# Mutating an antibody Fv against a DinB family protein

The target was a DinB family protein from Terrabacteria group bacterium ANGP1: MGRMAQEQHWDGGRSTKGAGGRMDARTFVTYMLGVSHDRLREAVDGVSETDARRVLAGRLTPIIWQVGHLALVDGIYVRRAGGDSPVPARYAELFKQGSGGEQDYPPLPEVWNVFGTTHRALIDRAGGADYQAAVDAPSYKTVGEMLMYSSYHRGYHIGKIMTLRSLLGKAVVR

The starting binder was an antibody Fv: VH: QVQLKQSGPGLVQPGGSLSITCTVSGFSLTKYAVHWVRQSPGKGLEWLGVIWSRGLTKYNTPFTSRLSINKDNSKSQVFFKMNSLQSNDTAIYYCARSDVDYTYYFDYWGQGTLVTVSA VL: DIQMTQSPVILSVSPGERVSFSCRASQSIIDGLHWYQQRTNGSPRLLIKYSDLLESGIPSRFSGSGSGTDFTLSINSVESEDIADYYCQQGNNLPLTFGAGTKLELK

Computed backbone of the complex, before any changes:
């Protein structure tokens, strides 16, 4: 279960004066990235290497792919927001849309570490990027829209991971 | 089969303009990016810019003021235009294909267009 | 901008010999290093992507290794059709940058 900070923690950018002010886009993006990171950590907690690689129902993309895909796409977000992506370039072959299935995947802890490093880079860009800069993508036209979209993208794949865990009989209880 | 075919060679006077058309086949310009790279004895291979699948462009900093890349997806053509050429712009100019979002390597290249800048 | 440094400038070898090409990046590019072959009057041809992944259709005598800043292209038994210039390229950061090349020639 996600939990917002208590209301007295909003300092409105000033940020404590003016009774908390308005939530701005940077604060919203940073909060949603934090929440989705925590949900992903819970979703992968305790997943064995064997379970992470299972292709269920003969075609469902495995848990390891979902995590690696999130790292790959978050790395793209980092570059588009003006940062340096820490994601190995070969992730594009392993984890691009359409690439799932049985593959020689890196160990899950390694992929998780890449996601974590990329998440920290993305948090930095949420604070420092030019939200008005243009982006060439179907679902968003600016860096700001992209950064808001990123938490939706994470939620989509977290939902898939939770479903896969349920099918394996290892659902996360919260 | 993937191909990139470039329009023919150019002889350009100092201060003149260069236009090259890159016609692609075997893939869609709505799904791939096209880059421009030139090769000269003085600077070797030098990246000039890119046009991404939805039409956004980015240019290498020294060329920002004089380079324009455009495309027509329905004709499968990418248009390269550079103004104010000088002798050190003499080079072979290539168009090359890359993925749009994941990584930048060039799996297919045009045949090259020799451009000579002389009096 | 990331500088790419290739060495040596020229490699002279006999047919059947093993040869190695060196490429160094001025900062870490992890595995974002790609290798190209260019024959006389030809366009560059992609050989290896992601430092060590052989492109489809490239002979298995070609291989690559390295990560971070130091990378190697190898031909385990040089053939006459391998006579060409070889370039490395980083694909991580714009502007994309290339090494100056290494020329492979036969003795």
């Amino acid at each position: 279960m996600g939990r917002m900070a208590q209301e007295q923690h909003w300092d409105g950018g000033r940020s404590t004066k003016g009774a908390g002010g308005r939530m701005d886009a940077r604060t919203f993006v940073t909060y949603m990235l934090g929440v989705s990171h925590d949900r992903l950590r819970e979703a992968v907690d305790g997943v064995s290497e064997t379970d992470a690689r299972r292709v269920l129902a003969g075609r469902l993309t495995p848990i390891i792919w979902q995590v690696g895909h999130l790292a790959l796409v978050d790395g793209i977000y980092v570059r588009r927001a003006g940062g340096d992506s820490p994601v190995p370039a070969r992730y594009a072959e392993l984890f691009k849309q359409g690439s799932g299935g049985e593959q020689d995947y890196p160990p899950l802890p390694e992929v998780w570490n890449v996601f974590g490093t990329t998440h920290r880079a993305l948090i930095d860009r949420a604070g420092g990027a030019d939200y008005q800069a243009a982006v060439d993508a179907p679902s968003y036209k600016t860096v700001g829209e992209m950064l808001m979209y990123s938490s939706y993208h994470r939620g989509y794949h977290i939902g898939k991971i939770m479903t896969l865990r349920s099918l394996l009989g290892k659902a996360v209880v919260r | 089969q993937v191909q990139l075919k470039q329009s023919g060679p150019g002889l350009v006077q100092p201060g003149g303009s260069l236009s090259i058309t890159c016609t692609v086949s075997g893939f869609s310009l709505t799904k791939y990016a096209v880059h421009w790279v030139r090769q000269s004895p003085g600077k070797g291979l030098e990246w000039l810019g890119v046009i991404w699948s939805r039409g956004l462009t980015k240019y290498n900093t020294p060329f920002t003021s004089r380079l324009s890349i455009n495309k027509d997806n329905s004709k499968s053509q990418v248009f390269f235009k550079m103004n104010s050429l000088q002798s050190n712009d003499t080079a072979i100019y290539y168009c090359a294909r890359s993925d749009v979002d994941y990584t930048y390597y060039f799996d297919y290249w045009g045949q090259g267009t020799l451009v000579t800048v002389s009096a | 901008d990331i500088q790419m440094t290739q060495s040596p400038v020229i490699l002279s070898v006999s047919p059947g010999e093993r040869v190695s090409f060196s490429c160094r990046a001025s900062q870490s590019i992890i595995d974002g290093l790609h290798w190209y072959q260019q024959r006389t009057n030809g366009s560059p041809r992609l050989l290896i992507k992601y430092s060590d992944l052989l492109e489809s259709g490239i002979p298995s005598r070609f291989s690559g290794s390295g990560s971070g800043t130091d990378f190697t292209l190898s031909i385990n038994s040089v053939e006459s059709e391998d006579i060409a210039d070889y370039y490395c390229q980083q694909g991580n950061n714009l502007p994309l940058t290339f090494g100056a090349g290494t020329k492979l020639e036969l003795k």

Binder residues carry the prefix H: for the heavy chain or L: for the light chain, while target residues have none. Numbering is sequential along each chain and follows no antibody scheme. All structures and binding effects here are model predictions, and none was measured.

The site combined helices and loops. CDR-H2 lay along the loop from Ala134 to Pro138, and CDR-H3 met a helical face that included Leu72, Ile76, Arg79 and Arg80. The light chain covered the stretch from Asp84 to Glu93, with its prolines and the charged Arg90. Each mutant was built on the best design so far, called the template.

## H:Asp101Leu and L:Ile30Met

When H:Asp101Leu and L:Ile30Met were modeled, the complex was strongly destabilized. H:Asp101, in CDR-H3, had formed a salt bridge with Arg80, and L:Ile30, in CDR-L1, had rested against Pro86 and Pro88. Leucine cannot pair with a charge, and methionine is more flexible than isoleucine. Either could have mattered, but the mutant had no reliable binding pose to inspect.

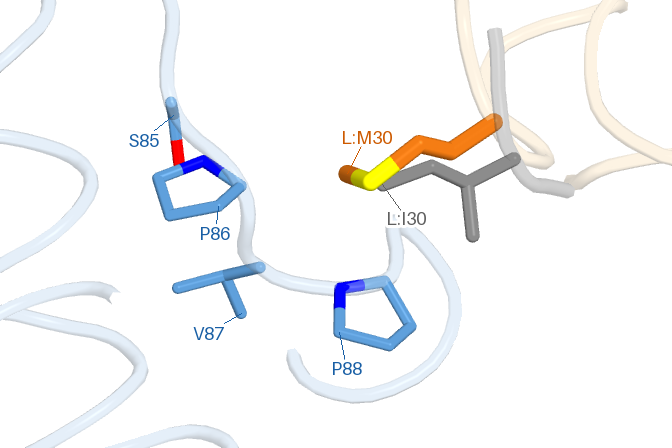
L:Ile30Met near Pro86 and Pro88, with the old side chain in gray, the new one in orange and target residues in blue. Here and below, any dashes link polar atoms that lie close in one sampled model; a bond that most other predictions lack is treated as absent in the text.

## H:Leu56Ile and L:Tyr50Arg

H:Leu56Ile with L:Tyr50Arg was likely a major setback. H:Leu56 had lain against Ala134, Val135 and Asp136. L:Tyr50, in CDR-L2, had covered Ala89, Arg90 and Glu93, hydrogen bonding to the last two. The model could not place the mutant with confidence. Arginine may have been repelled by Arg90, or isoleucine's branch near the backbone may have fitted the loop poorly.

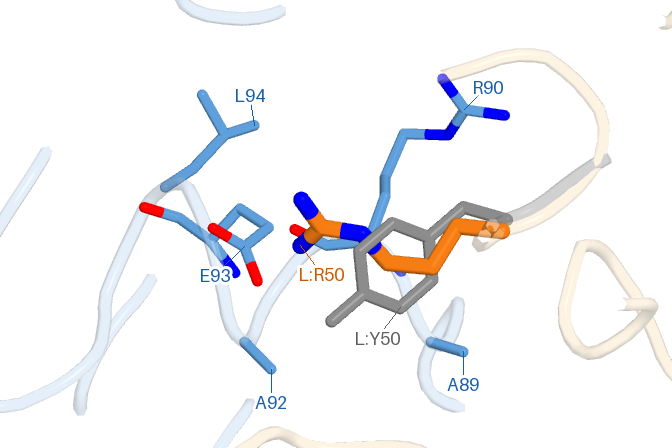
L:Tyr50Arg near Ala89, Arg90 and Glu93, with the mutant overlaid on the template's pose.

## H:Arg54Phe and L:Asn92Trp

Next to the template, the mutant with H:Arg54Phe and L:Asn92Trp was predicted to bind far worse. H:Arg54 had run along Asp136, Ala137 and Pro138, with a backbone hydrogen bond to Asp136. L:Asn92, in CDR-L3, had only grazed Arg79 and Ala89. No dependable pose emerged. Tryptophan may have been too bulky there, though its effect could not be separated from the phenylalanine's.

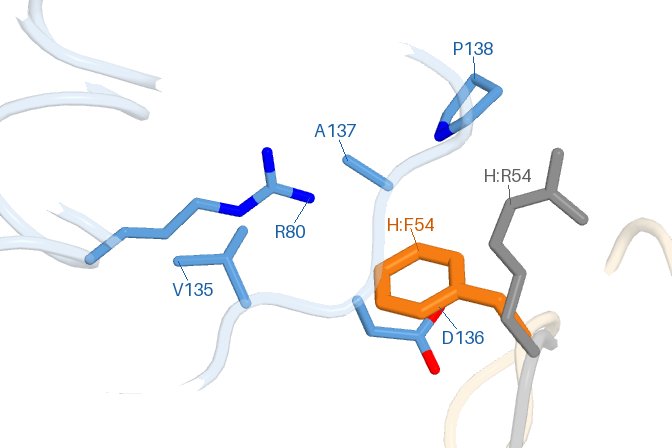
H:Arg54Phe beside Asp136, Ala137 and Pro138, superimposed on the template's pose.

## H:Asp101Tyr and L:Tyr50His

H:Asp101Tyr with L:Tyr50His was worth a look, because it improved predicted binding. H:Tyr101 gave up the salt bridge to Arg80, packed against that residue instead, and added a backbone hydrogen bond with Arg79. L:His50 kept the old tyrosine's contacts with Ala89, Arg90 and Glu93.

The salt bridge was evidently dispensable, perhaps because an aromatic ring offers arginine a broad surface to lie against. Histidine, meanwhile, preserved a flat ring able to hydrogen bond. Neither mutation could be credited alone, and both entered the template.

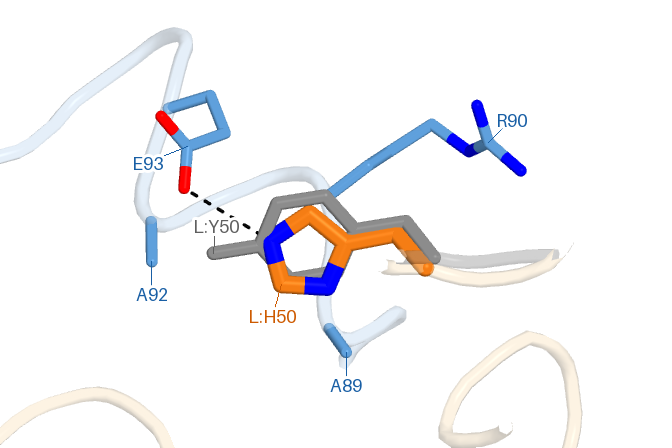
L:Tyr50His beside Ala89, Arg90, Ala92 and Glu93.

## H:Tyr101Trp and H:Tyr102Leu

In silico, H:Tyr101Trp with H:Tyr102Leu sharply lowered affinity. H:Trp101 left Arg79 and Arg80 for Leu72, Ile76, Lys96 and Gln97. H:Leu102 kept the old tyrosine's contacts with Leu72, Ile76 and Arg79, but traded Ala92 and Lys96 for Gly75 and Val87. L:Asn92 also gained a backbone hydrogen bond with Arg79.

Plenty of contact remained, yet neither new residue packed against Arg80. The helical face may have been better matched by the tyrosine pair, whatever the total hydrophobic bulk.

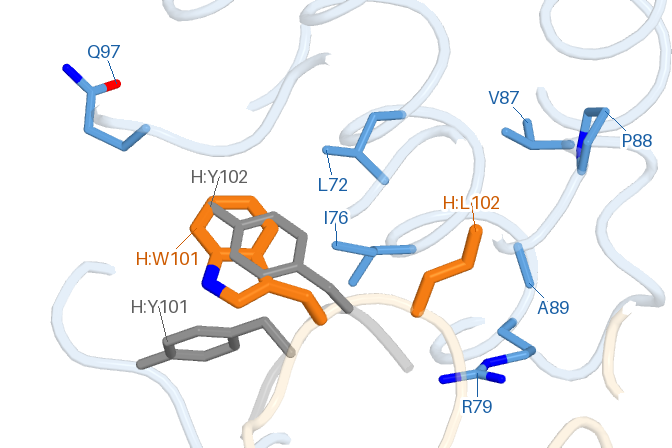
H:Tyr101Trp and H:Tyr102Leu among Leu72, Ile76, Arg79, Val87 and Gln97.

## H:Val100Ile and L:Asn92Gly

The mutant with H:Val100Ile and L:Asn92Gly was likely to bind far less avidly than the template. H:Val100 had only brushed Arg80, and L:Asn92 had only brushed Arg79, yet the mutant had no trustworthy pose. Such slight contacts did not explain the result, although glycine might have loosened CDR-L3.

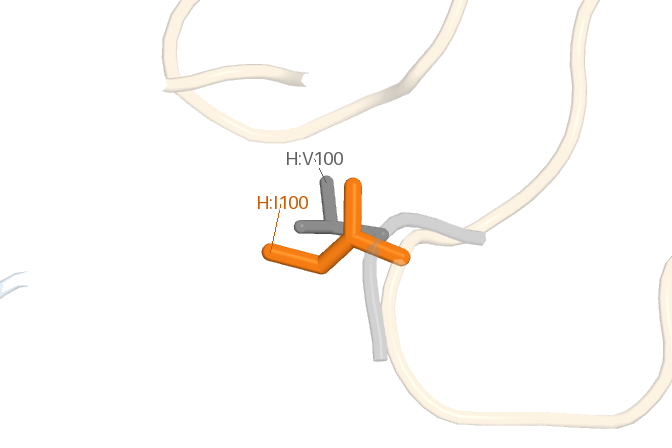
H:Val100Ile overlaid on the template's pose, with no target residue near enough to draw.

## H:Arg54Gly and H:Tyr101Arg

Modeling H:Arg54Gly with H:Tyr101Arg gave a much less stable complex. Glycine removed a positive charge near Lys141, but also the side chain that had lain along Asp136 to Pro138. H:Arg101 brought a positive charge to where tyrosine had met Arg79 and Arg80. With the pose uncertain, lost packing and repulsion were both plausible causes.

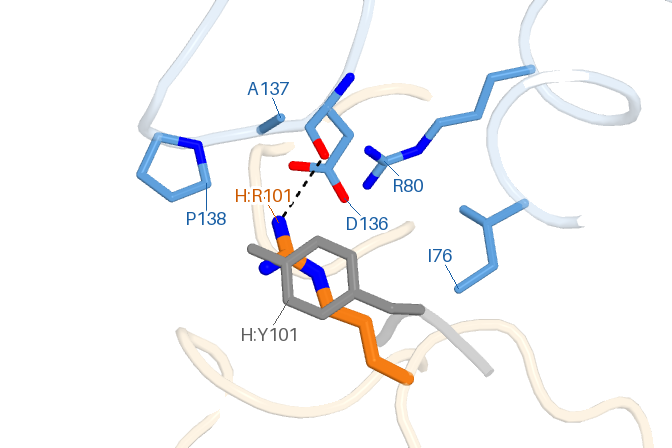
H:Tyr101Arg with Ile76, Arg80 and the loop from Asp136 to Pro138.

## H:Thr103Asn and L:Asp31Asn

H:Thr103Asn with L:Asp31Asn was probably a large step backward. H:Thr103 had touched Ala89 and Ala92 only lightly. L:Asp31, in CDR-L1, had been much more involved: it packed against Pro88, Ala89 and Arg90, hydrogen bonded to the backbone of the last two, and formed a salt bridge with Arg90.

Asparagine keeps aspartate's shape but loses its charge. That made L:Asp31Asn the likelier cause, though the model settled on no convincing pose.

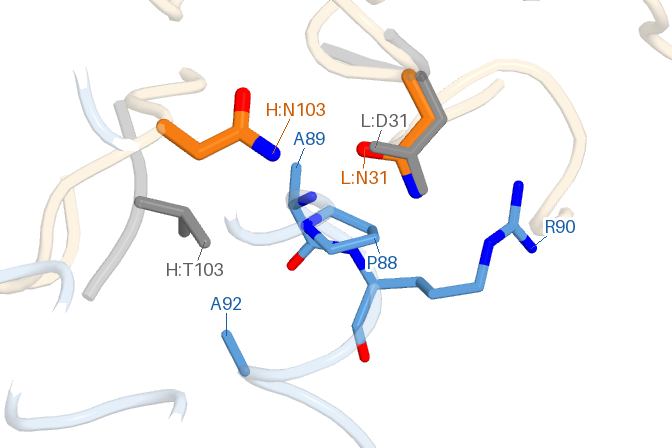
L:Asp31Asn and H:Thr103Asn near Pro88, Ala89, Arg90 and Ala92, laid onto the template's pose.

## H:Ser53Val and H:Tyr105Glu

Compared with the template, the mutant with H:Ser53Val and H:Tyr105Glu bound better in the model. H:Val53, in CDR-H2, skimmed Asp136 just as serine had. H:Tyr105, in CDR-H3, had hydrogen bonded to Glu93, and glutamate replaced that bond with a nearby like charge, which is normally unfavorable. The contacts did not explain the gain. Both mutations were carried forward.

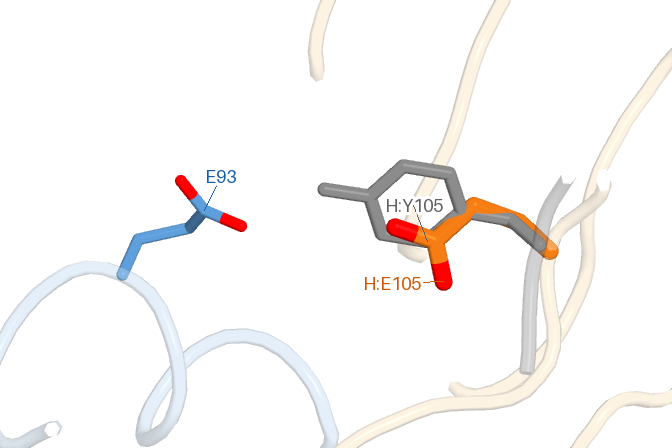
H:Tyr105Glu beside Glu93.

## H:Tyr104Arg and L:Asp31Leu

H:Tyr104Arg with L:Asp31Leu was worth a look, because it severely impaired predicted binding. H:Tyr104 had been in slight contact with Arg79, so arginine risked repulsion there. Leucine at L:31 could supply neither the salt bridge to Arg90 nor the side-chain hydrogen bonds to the target's backbone. The mutant could not be docked reliably, leaving both explanations open.

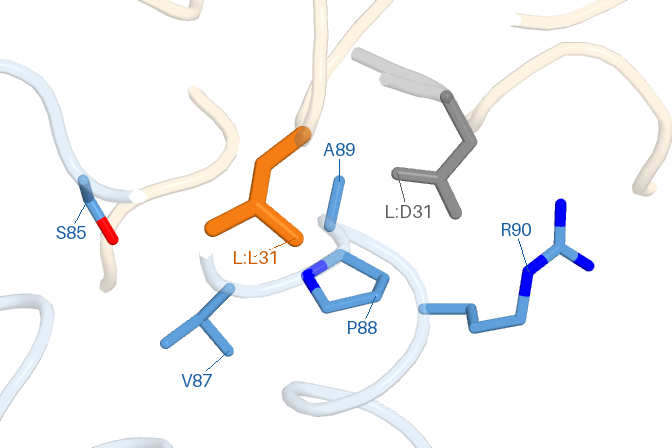
L:Asp31Leu near Pro88, Ala89 and Arg90, shown on the template's pose.

## L:Asp31Asn and L:His50Tyr

In silico, L:Asp31Asn with L:His50Tyr greatly reduced affinity. Both original residues had contacted Ala89 and Arg90, and the new pose was too uncertain to read. Tyrosine at L:50 had already made the same contacts as histidine in the starting design. Suspicion therefore fell mainly on the lost charge at L:31.

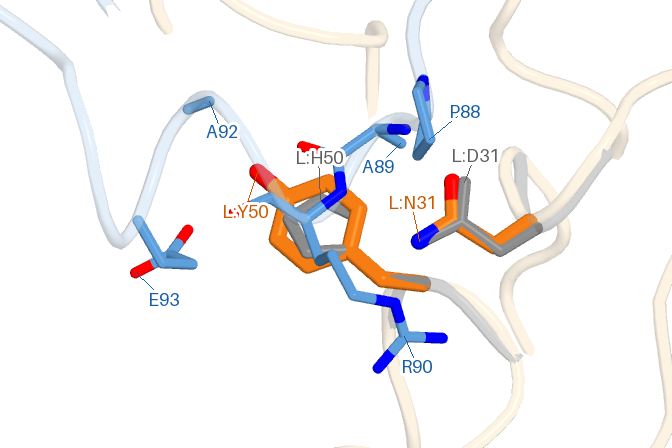
L:His50Tyr and L:Asp31Asn around Ala89, Arg90 and Glu93, overlaid on the template's pose.

## H:Gly55Tyr and H:Tyr101Phe

The mutant with H:Gly55Tyr and H:Tyr101Phe was likely to bind about as well as the template. H:Tyr55 lost glycine's backbone hydrogen bond with Asp136 and made only glancing contact. H:Phe101 kept the contacts with Arg79 and Arg80 and also reached Val73 and Ile76.

This suggested that the ring at H:101 mattered more than its hydroxyl, although a gain at one position could have masked a loss at the other. The template stayed as it was.

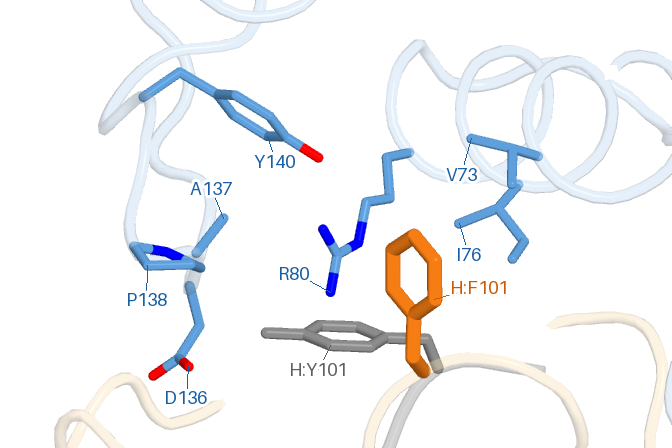
H:Tyr101Phe with Val73, Ile76 and Arg80.

## H:Tyr101Glu and L:Asp31Asn

When H:Tyr101Glu and L:Asp31Asn were modeled, the complex was heavily destabilized. Glutamate might have paired with Arg80, as the original aspartate had, but it removed the ring that packed there. Asparagine again neutralized a partner of Arg90. No credible pose was found, and both losses may have contributed.

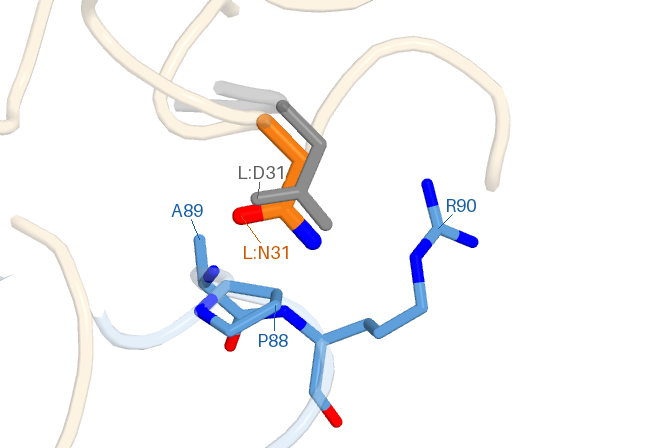
L:Asp31Asn near Pro88, Ala89 and Arg90, superimposed on the template's pose.

## H:Tyr102Ile and L:Asp31Leu

H:Tyr102Ile with L:Asp31Leu was likely a serious setback. The mutations removed a ring from the helical face around Leu72 and Ile76, along with the carboxylate that held Ala89 and Arg90. The binder's placement became unreliable. Both positions had fared poorly with aliphatic side chains before, though always beside another mutation.

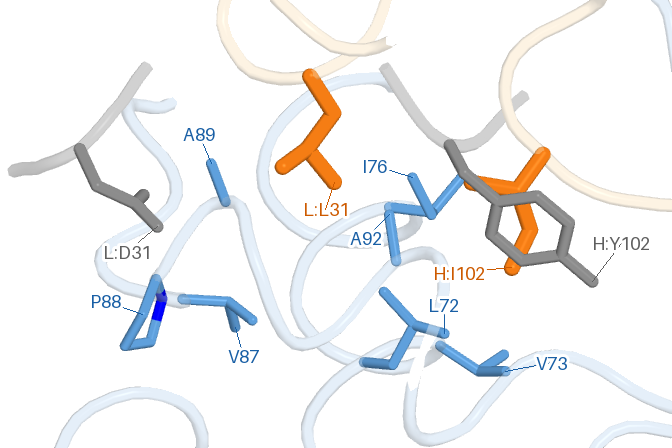
H:Tyr102Ile and L:Asp31Leu with Leu72, Ile76, Pro88, Ala89 and Ala92.

## H:Arg54Tyr and L:Asn92Lys

Next to the template, the mutant with H:Arg54Tyr and L:Asn92Lys was predicted to bind better. H:Tyr54 kept arginine's contacts from Asp136 to Pro138. Where asparagine had only grazed Arg79, L:Lys92 formed a salt bridge with Asp84, a hydrogen bond to the backbone of Ser85 and a backbone hydrogen bond with Arg79. These plausibly outweighed having its charge near Arg79.

Other residues shifted too. H:Val53 gained a backbone hydrogen bond with Asp136. H:Tyr101 left Arg79 and Arg80 for Leu72 and Ala92, while H:Tyr102 let go of Leu72 and lay against Ile76, Arg79 and Arg80. The gain belonged to the pair of mutations, and both joined the template.

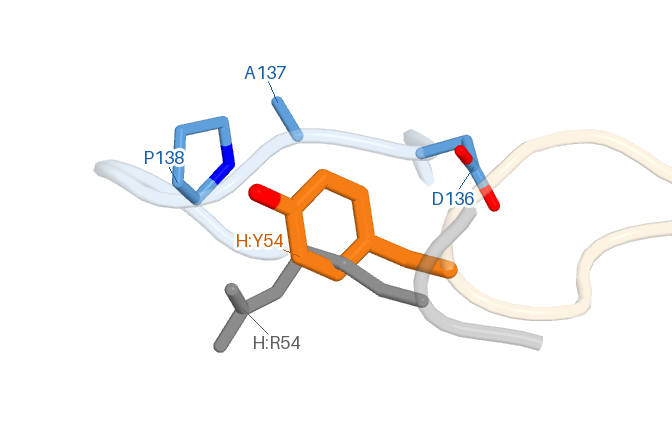
H:Arg54Tyr against Asp136, Ala137 and Pro138.

## L:Asp31Glu and L:Ser51Glu

L:Asp31Glu with L:Ser51Glu deserved a look, because it greatly weakened binding in the model. L:Ser51 had scarcely touched Arg90, and no pose could be trusted for the mutant. Glutamate kept the charge at L:31, but its extra carbon may have spoiled the hydrogen bonds to the backbone of Ala89 and Arg90. Alternatively, another acid beside L:Asp52 may have crowded the area with negative charge.

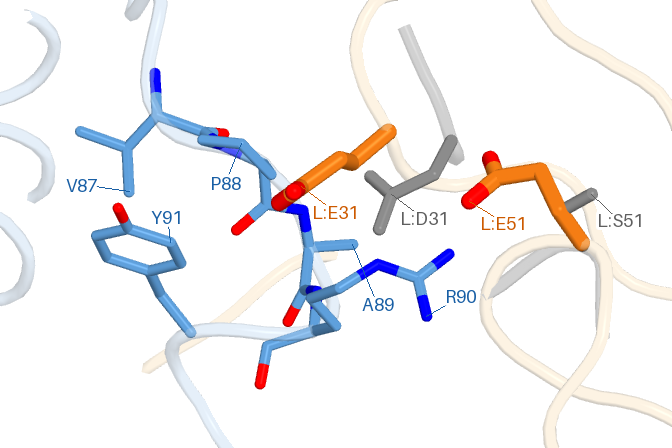
L:Asp31Glu and L:Ser51Glu near Pro88, Ala89 and Arg90, laid onto the template's pose.

## H:Trp52Tyr and L:Gly91Trp

In silico, H:Trp52Tyr with L:Gly91Trp lowered affinity by a wide margin. The binder adopted a different pose. H:Tyr52 met Pro138, whereas tryptophan had rested on Asp136, and L:Trp91 packed against Arg80, whereas glycine had just reached Arg79. A large ring in place of glycine may have forced the move, though the smaller ring at H:52 could also have contributed.

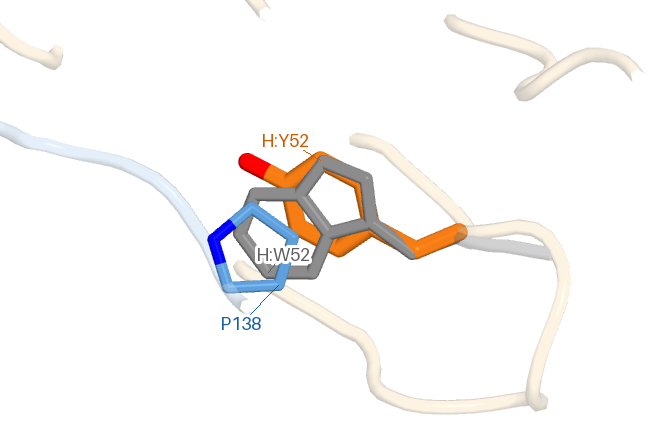
H:Trp52Tyr beside Pro138, with the template laid onto the mutant's pose.

## The final design

The best design was the template left by H:Arg54Tyr and L:Asn92Lys: VH: QVQLKQSGPGLVQPGGSLSITCTVSGFSLTKYAVHWVRQSPGKGLEWLGVIWVYGLTKYNTPFTSRLSINKDNSKSQVFFKMNSLQSNDTAIYYCARSDVYYTYEFDYWGQGTLVTVSA VL: DIQMTQSPVILSVSPGERVSFSCRASQSIIDGLHWYQQRTNGSPRLLIKHSDLLESGIPSRFSGSGSGTDFTLSINSVESEDIADYYCQQGKNLPLTFGAGTKLELK

It also carried H:Ser53Val, H:Asp101Tyr, H:Tyr105Glu and L:Tyr50His. It was predicted to bind far better than the starting Fv, with a confidently modeled interface.

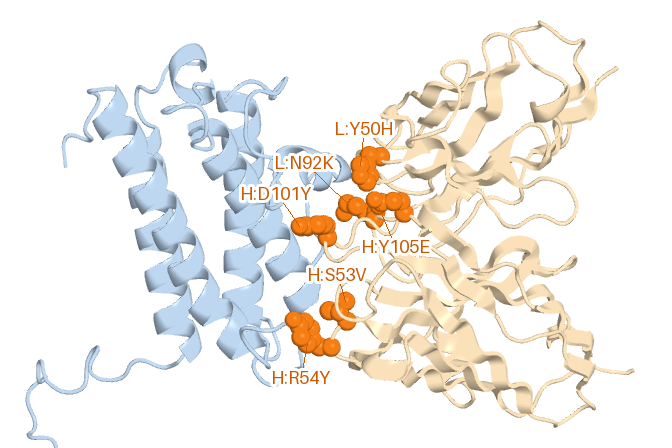
The final complex, with the target in pale blue, the binder in pale orange and the side chains that differ from the start as orange spheres.

## What this target wants

Mutations always came in pairs, so preferences at single positions remain inferences. Around Ala89, Arg90 and Glu93, the predictions favored a short acid at L:31 and a ring able to hydrogen bond at L:50, where histidine was retained. L:Asp52 and L:Lys49 supplied salt bridges to Arg90 and Glu93, and L:Ile30 covered the prolines. Every mutant that replaced L:Asp31 fared far worse, even with glutamate.

On the helical face, the predictions favored aromatic rings at H:101 and H:102, with tyrosines in the best design and phenylalanine apparently tolerated at H:101. Lysine at L:92 reached Asp84 and Ser85. CDR-H2 held the Asp136 loop through backbone hydrogen bonds and packing from H:Trp52, H:Tyr54 and H:Leu56. H:Val53 and H:Glu105 arrived with a predicted gain, but offered no clear rule.

The predictions argued against replacing L:Asp31, putting aliphatic residues at H:102, adding arginine at L:50, H:101 or H:104 near the target's own arginines, and placing tryptophan at L:91 or L:92.